Designing a minibinder for Retrotransposon Gag-like protein 8

The starting design is a helical minibinder of 87 residues that rests its first and fourth helices against Retrotransposon Gag-like protein 8, from Laurasiatheria.

Starting binder: SPPPTKDELLNDALMVAKMIARFMVYNELDDEEMRKRMIRYIEEMGLPDKELARRAIRIIREGKSMEEVLEKSKRYIEEYVEEVLAQ

Target: MDGRVQLIKALLALPIRPQTRRWRNPIPFPETFDGDTDRLPEFIVQTGAYMLVDENLFTNDALKVTFLITRMTGPALQWVIPYIRKQSPLLNDYRGFLAEMKRVFGWVEDEDF

Predicted complex (target, then binder):
Amino acid sequence: MDGRVQLIKALLALPIRPQTRRWRNPIPFPETFDGDTDRLPEFIVQTGAYMLVDENLFTNDALKVTFLITRMTGPALQWVIPYIRKQSPLLNDYRGFLAEMKRVFGWVEDEDF
Amino acid sequence: SPPPTKDELLNDALMVAKMIARFMVYNELDDEEMRKRMIRYIEEMGLPDKELARRAIRIIREGKSMEEVLEKSKRYIEEYVEEVLAQ
């Protein structure tokens, strides 16, 4: 199956925020990530903070990973498509997905040894 | 000019789906401003499939609420993908 079709289905499975009350997430909506290594730490912090404050929406790892993917574009989006196509277990493992992003996009902190 | 390829149609659907997904979780704007933002995004995408763009914009303008806009947009993209795969 085409990985784009699987990704479309996953994106559209995100919950629609209830429209009956105007609550605002105080964390700014995260900027997109295109694969620039210098921006990966900021991406992880911004997306993590946004989801942490809105934990009633981000209730499992699959939703968290799907949200990360909504913020990915260019080379980063292209990188994730094979994982979607093959139904990688990382799509249900938020911390594992972050670790894989760190490995692929050049995060080489000492904690990886 | 040649009609859009299946690949181009799926790329168009992906771009619109990503935009819909953004607004499913986004809550910083009122209804009117969200609709204006959504329409602007579609216009700026420059989608090869102009009918997709027109139908998506119509749903956004004509929906009775943001919830209805998002539900109808989701359903339209799901149907669009199924039609593309049936070709």

Every structure and binding effect described here is predicted by computation, not measured.

Helix 1 supplies most of the interface. Binder D7 and N11 make polar contacts with target R4, while binder L14, A17, I20 and A21 cover the target's hydrophobic L7, I8, L11 and L12. Binder K18 hydrogen-bonds to the target backbone, and the end of the helix and the following loop meet target R17 and F29. Helix 4 lies along target V5, I8, L12 and I16. Each step mutates the incumbent, the best design so far.

What does A21L do in helix 1? Predicted affinity decreases sharply. The alanine sits against target L11, whereas the leucine variant cannot be placed on the target with confidence. The site probably has too little room for the larger side chain.

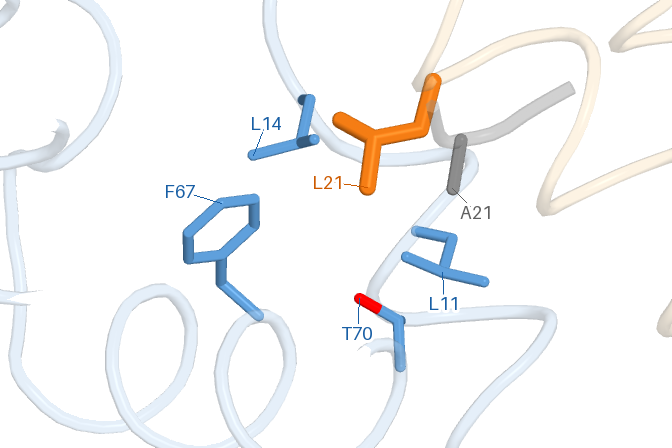
A21L near target L11, L14, F67 and T70, with the old side chain gray, the new one orange and target residues blue. These views use one predicted model apiece and draw its polar contacts as dashes; the discussion ignores those that don't recur across predictions.

How does N27P fare in the loop after helix 1? The modelled interface improves greatly, and this becomes the incumbent. Proline keeps the asparagine's contact with target R17, adds target Q19, and hydrogen-bonds through its backbone to target R24. Binder Y26 also gains a hydrogen bond to that arginine, and binder K18 gains one to the backbone of target I69. Proline restricts backbone motion, so it may hold the loop in a shape that fits.

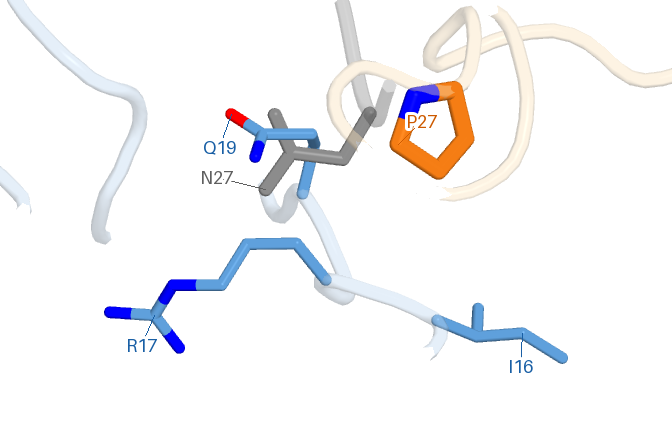
N27P beside target I16, R17 and Q19, with the old binder laid onto the new pose.

What about Y41W, in helix 2? It is predicted to be strongly deleterious. Tyrosine only grazes target R71, and tryptophan makes no consistent contact with the target. So small a change in contacts does not explain the result.

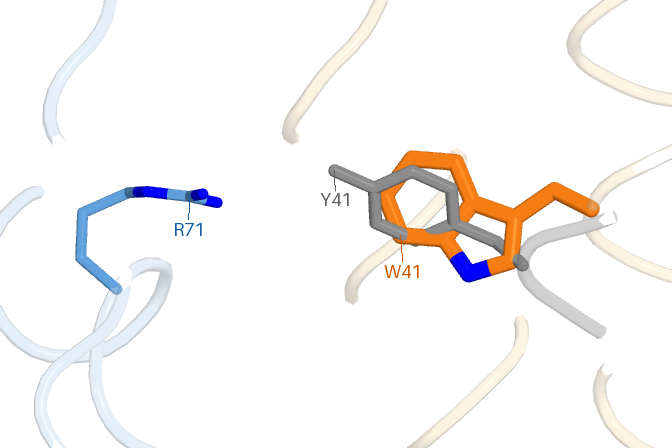
Y41W shown with target R71.

What happens when K18Q removes a charge from helix 1? Predicted affinity is much lower. Lysine lies against target L11 and L77 and hydrogen-bonds to the backbone of target I69, T70 and M72. Glutamine merely rests against T70. Shorter and neutral, it seems unable to replace an ammonium group among backbone carbonyls.

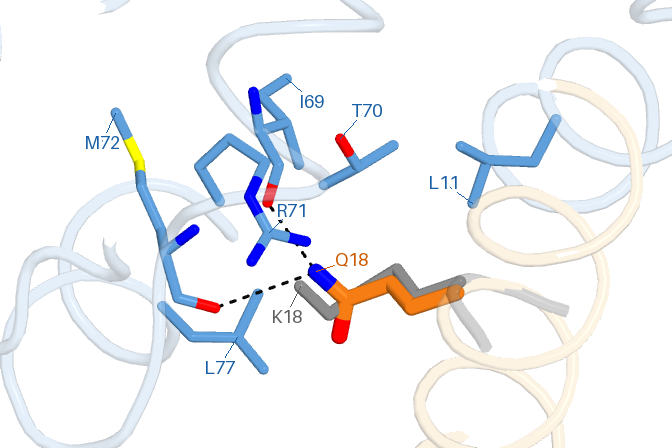
K18Q among target L11, I69, T70, M72 and L77.

How does the loop respond to P27S? The modelled interface deteriorates badly. Serine still meets target R17 and finds a hydrogen bond to the backbone of target N25, but the bonds from binder positions 26 and 27 to target R24 disappear. This fits the idea that proline organizes the loop.

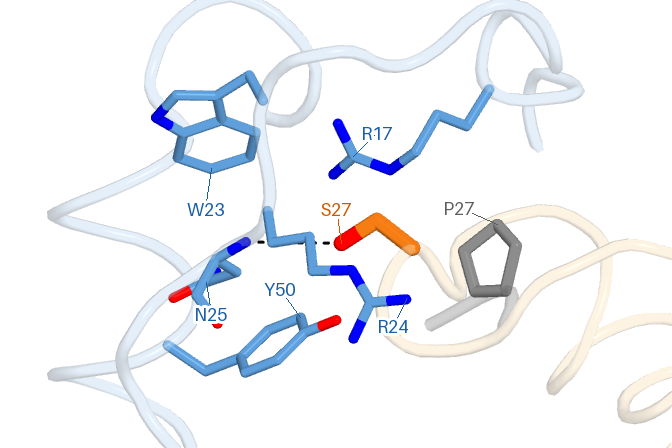
P27S near target R17, R24 and N25, with the old binder laid onto the new pose.

Next door, what does Y26I do? By the model, the variant is far less likely to bind. Tyrosine touches target Q19, R24, F29 and Y50, and isoleucine retains only F29. Binder P27 loses its contacts too, suggesting that a short, branched side chain cannot keep the loop seated.

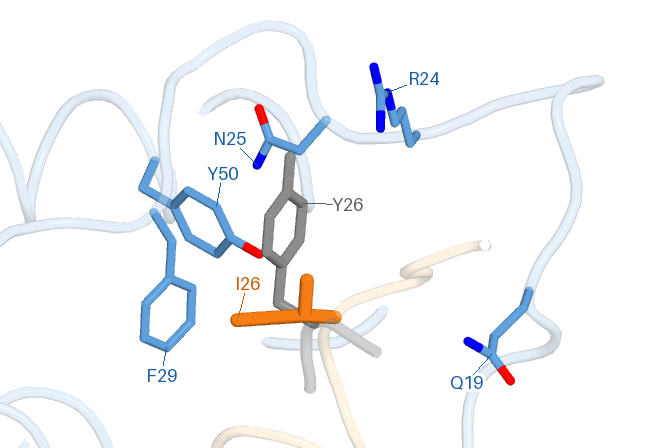
Y26I with target Q19, R24, F29 and Y50.

What follows from K18M, which puts a flexible, nonpolar chain in helix 1? Predicted affinity decreases steeply. Methionine gives up the lysine's bonds to the target backbone and settles among target L11, F58, T66 and F67 as the binder shifts. The new packing apparently cannot make up for the polar anchor.

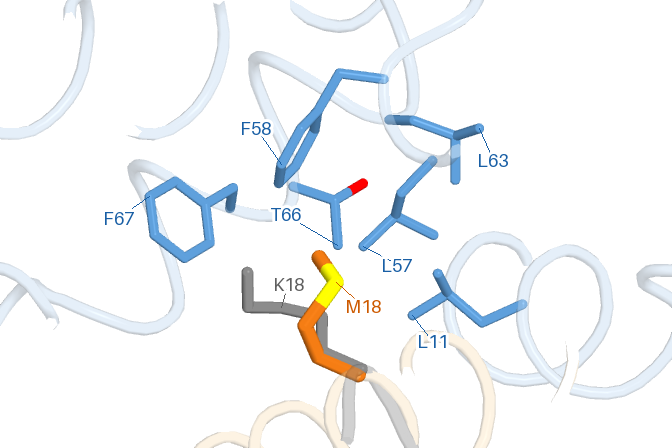
K18M near target L11, F58, T66 and F67, with the old binder laid onto the new pose.

How does A17K fare, one residue earlier? It is predicted to be highly deleterious. Alanine nestles against target I8, L11 and L12, and with lysine no reliable bound arrangement emerges. A long, charged side chain is probably a poor match for this tight hydrophobic patch.

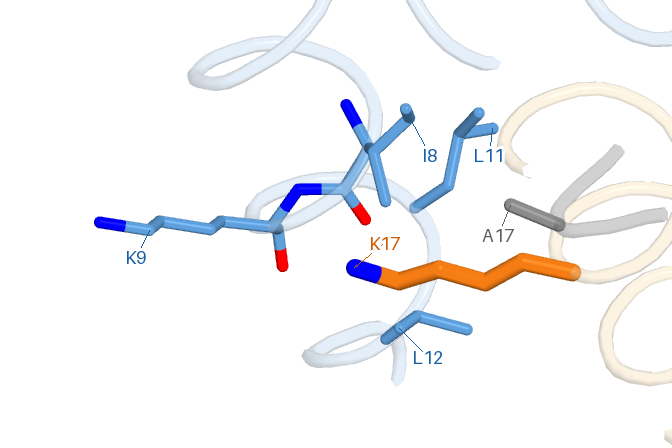
A17K shown with target I8, K9, L11 and L12.

Back in the loop, what does P27T bring? Predicted affinity is far lower. Threonine keeps only target R17 from the proline's partners, and binder Y26 lets go of target R24 and Y50. As with serine, replacing proline appears to unsettle the neighboring residue as well.

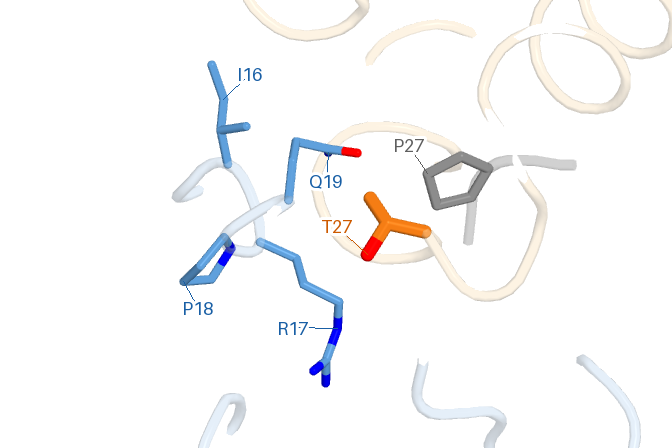
P27T beside target I16, R17, P18 and Q19.

What if K18W places a large aromatic ring in helix 1? The modelled interface deteriorates severely. Tryptophan leans on target L11, T66, F67 and T70 without the lysine's hydrogen bonds. The binder moves, its Y26 leaves target R24 and F29, and its D7 approaches the similarly charged target D2. Accommodating the ring seems to disturb both ends of the interface.

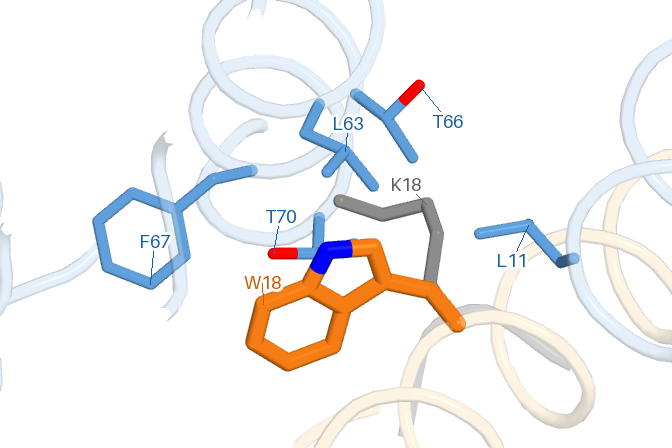
K18W near target L11, T66, F67 and T70, with the old binder laid onto the new pose.

How does helix 1 take A17V? Predicted affinity decreases substantially. Valine touches target I8, L11 and L12 just as alanine does, but binder I20 loses target L12 and binder P27 loses its bond to target R24. Even a little extra bulk may wedge the helices apart.

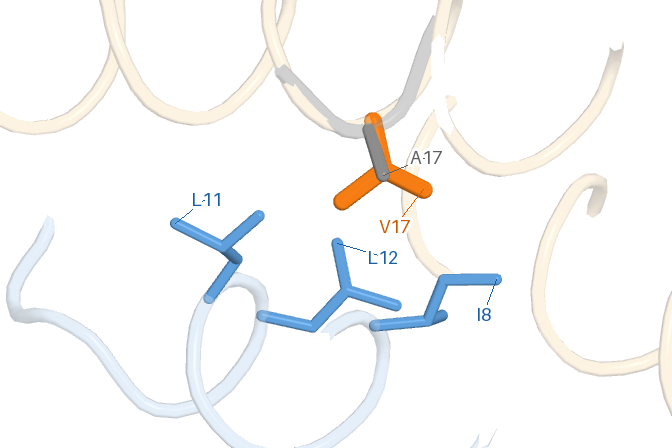
A17V against target I8, L11 and L12.

What does Y26K do to the loop? It is predicted to be roughly neutral, and the incumbent stays. Lysine loses the tyrosine's hydrogen bond to target R24 and brings a like charge near it, yet still reaches target F29 and Y50. Isoleucine misses Y50, so reach may matter more here than an aromatic ring.

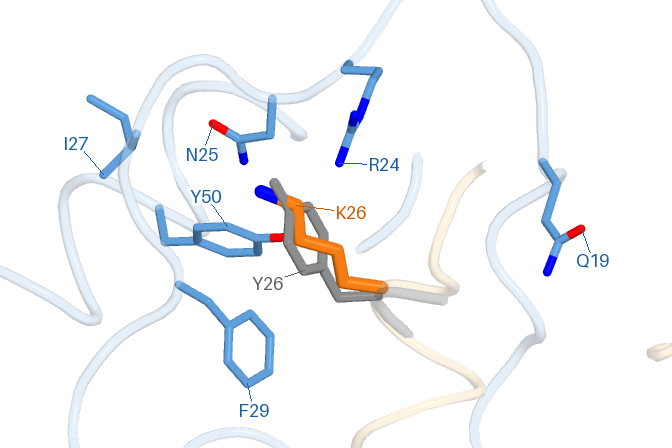
Y26K with target R24, F29 and Y50.

And L85E, near the end of helix 4? Predicted affinity is essentially unchanged, so leucine is retained. Both side chains touch target V5. This peripheral site probably lets glutamate make contact through its carbons while leaving its charge in water.

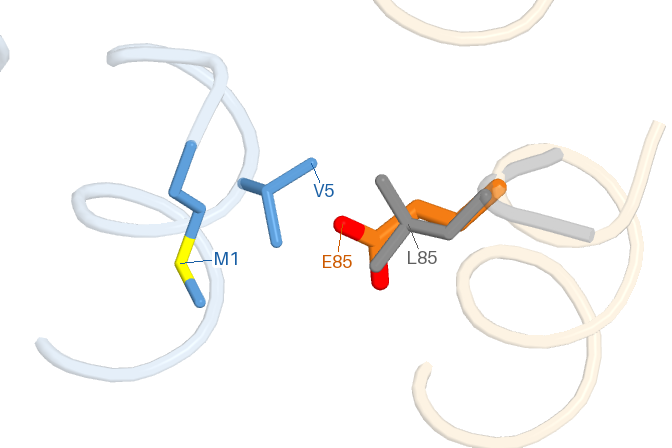
L85E beside target M1 and V5.

What comes of R22H, late in helix 1? The model makes this variant much less likely to bind. Histidine, like arginine, contacts target F29, although binder A17 loses target L11 and binder K18 loses its bond to target I69. The helix may sit differently, but these contacts do not clearly explain so large an effect.

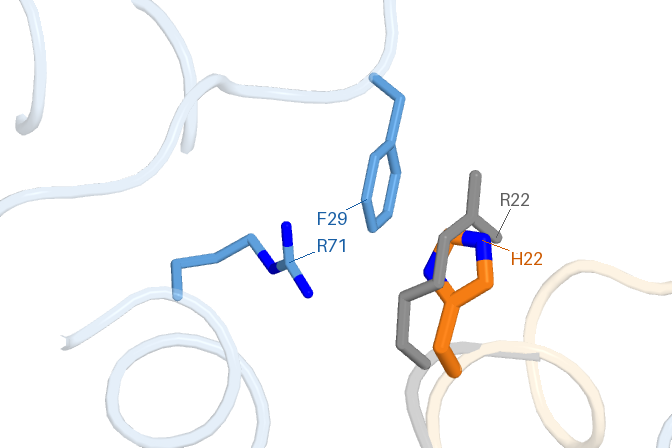
R22H with target F29 and R71.

How does M24K fare near the end of the same helix? Predicted affinity increases, and the mutation joins N27P in the incumbent. Methionine touches target L12, L14 and I16. Lysine keeps the main-chain bond to target R17, lies along target L14, P15 and I16, and adds hydrogen bonds to the backbone of target L12 and L14. Its ammonium group plausibly caps the carbonyls exposed where the target helix ends. That appears to outweigh the bonds lost from binder K18 to target T70 and from binder K74 to target L12.

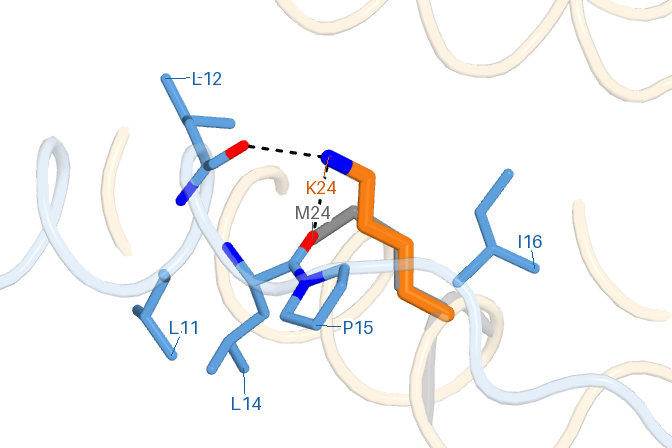
M24K among target L12, L14, P15 and I16.

Earlier in helix 1, what does N11F do? It is predicted to be very deleterious. Phenylalanine trades the asparagine's hydrogen bond to target R4 for contact with target L77 and Q78, and binder D7 loses its backbone bond to the same arginine. The polar hold on R4 seems worth more than the added packing.

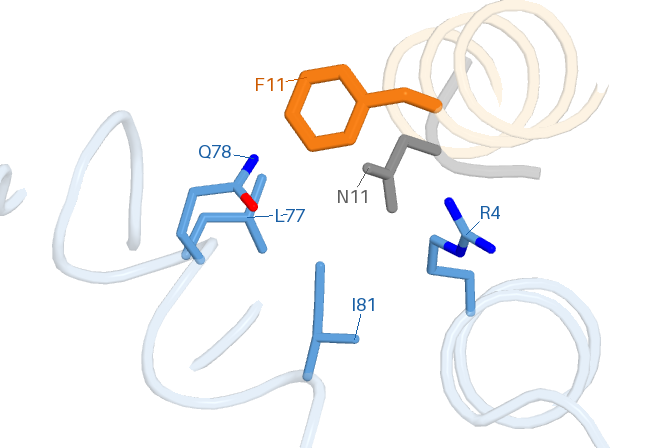
N11F with target R4, L77, Q78 and I81.

What happens with V25S, at the tip of helix 1? Predicted affinity is much lower. Valine rests on target L57, while serine only brushes target R17. Binder Y26 and P27 also lose their hold on target R24, so the hydrophobic valine may help seat the loop.

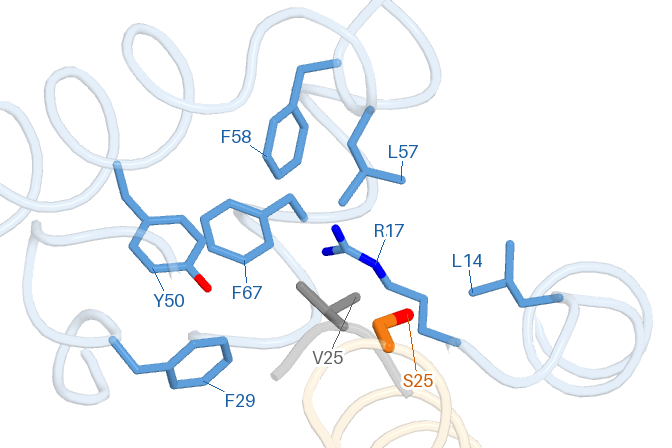
V25S near target R17, F29, L57 and F67.

How does K18W behave now that the binder carries K24? The modelled interface again deteriorates greatly. The lysine's bonds to the backbone of target I69 and M72 vanish, and tryptophan lodges among target F29, Y50, L57, F58 and F67. The binder is displaced, with its D7 pairing with target R85 and its N11 losing target R4. Extensive hydrophobic contact apparently does not compensate for the lost anchor.

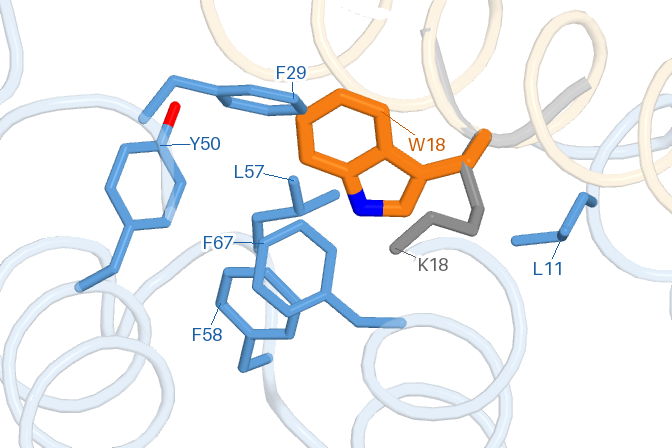
K18W near target F29, Y50, L57, F58 and F67, with the old binder laid onto the new pose.

What does the charge reversal D7K do early in helix 1? Predicted affinity decreases sharply. Aspartate forms a salt bridge and a backbone hydrogen bond with target R4. Lysine still touches that arginine but makes neither, and the neighboring positive charges probably repel.

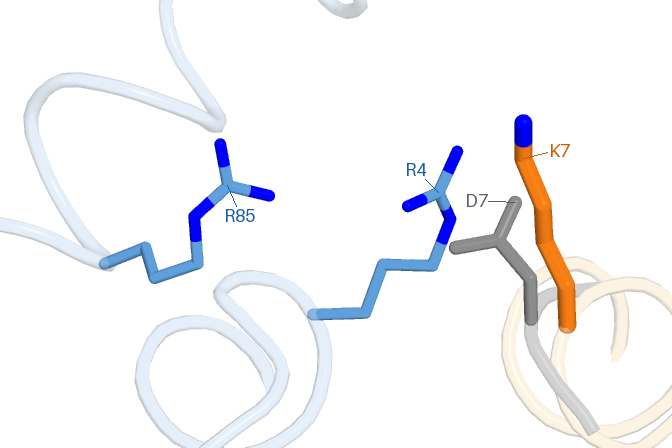
D7K with target R4 and R85.

The best design overall is N27P/M24K. Its predicted affinity is far higher than the starting design's, and its interface is modelled with confidence.

Final binder: SPPPTKDELLNDALMVAKMIARFKVYPELDDEEMRKRMIRYIEEMGLPDKELARRAIRIIREGKSMEEVLEKSKRYIEEYVEEVLAQ

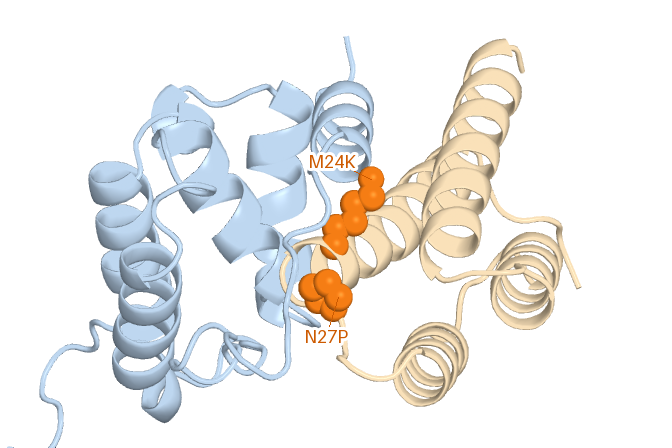
The whole final complex, with the target pale blue, the binder pale orange and the side chains changed by N27P/M24K as orange spheres.

The predictions favor a binder whose first helix fits closely against the target's hydrophobic I8, L11 and L12, with small alanines at binder positions 17 and 21. They also favor polar anchors along that helix: binder D7 and N11 for target R4, binder K18 for the backbone at target I69 and M72, and binder K24 for the backbone at target L12 and L14. Where the helix turns into a loop, they prefer hydrophobic valine at 25, a side chain at 26 long enough to reach target F29 and Y50, and proline at 27. Helix 4 adds supporting contact and tolerates either leucine or glutamate at 85.

By the same predictions, the binder should avoid extra bulk at 17 or 21, positive charge at 7, an aromatic ring at 11, and small polar residues at 25 or 27. Its K18 is best kept even when a replacement finds more hydrophobic contact, and its R22 and Y41 are preferred to the substitutes tried, for reasons the contacts leave unclear.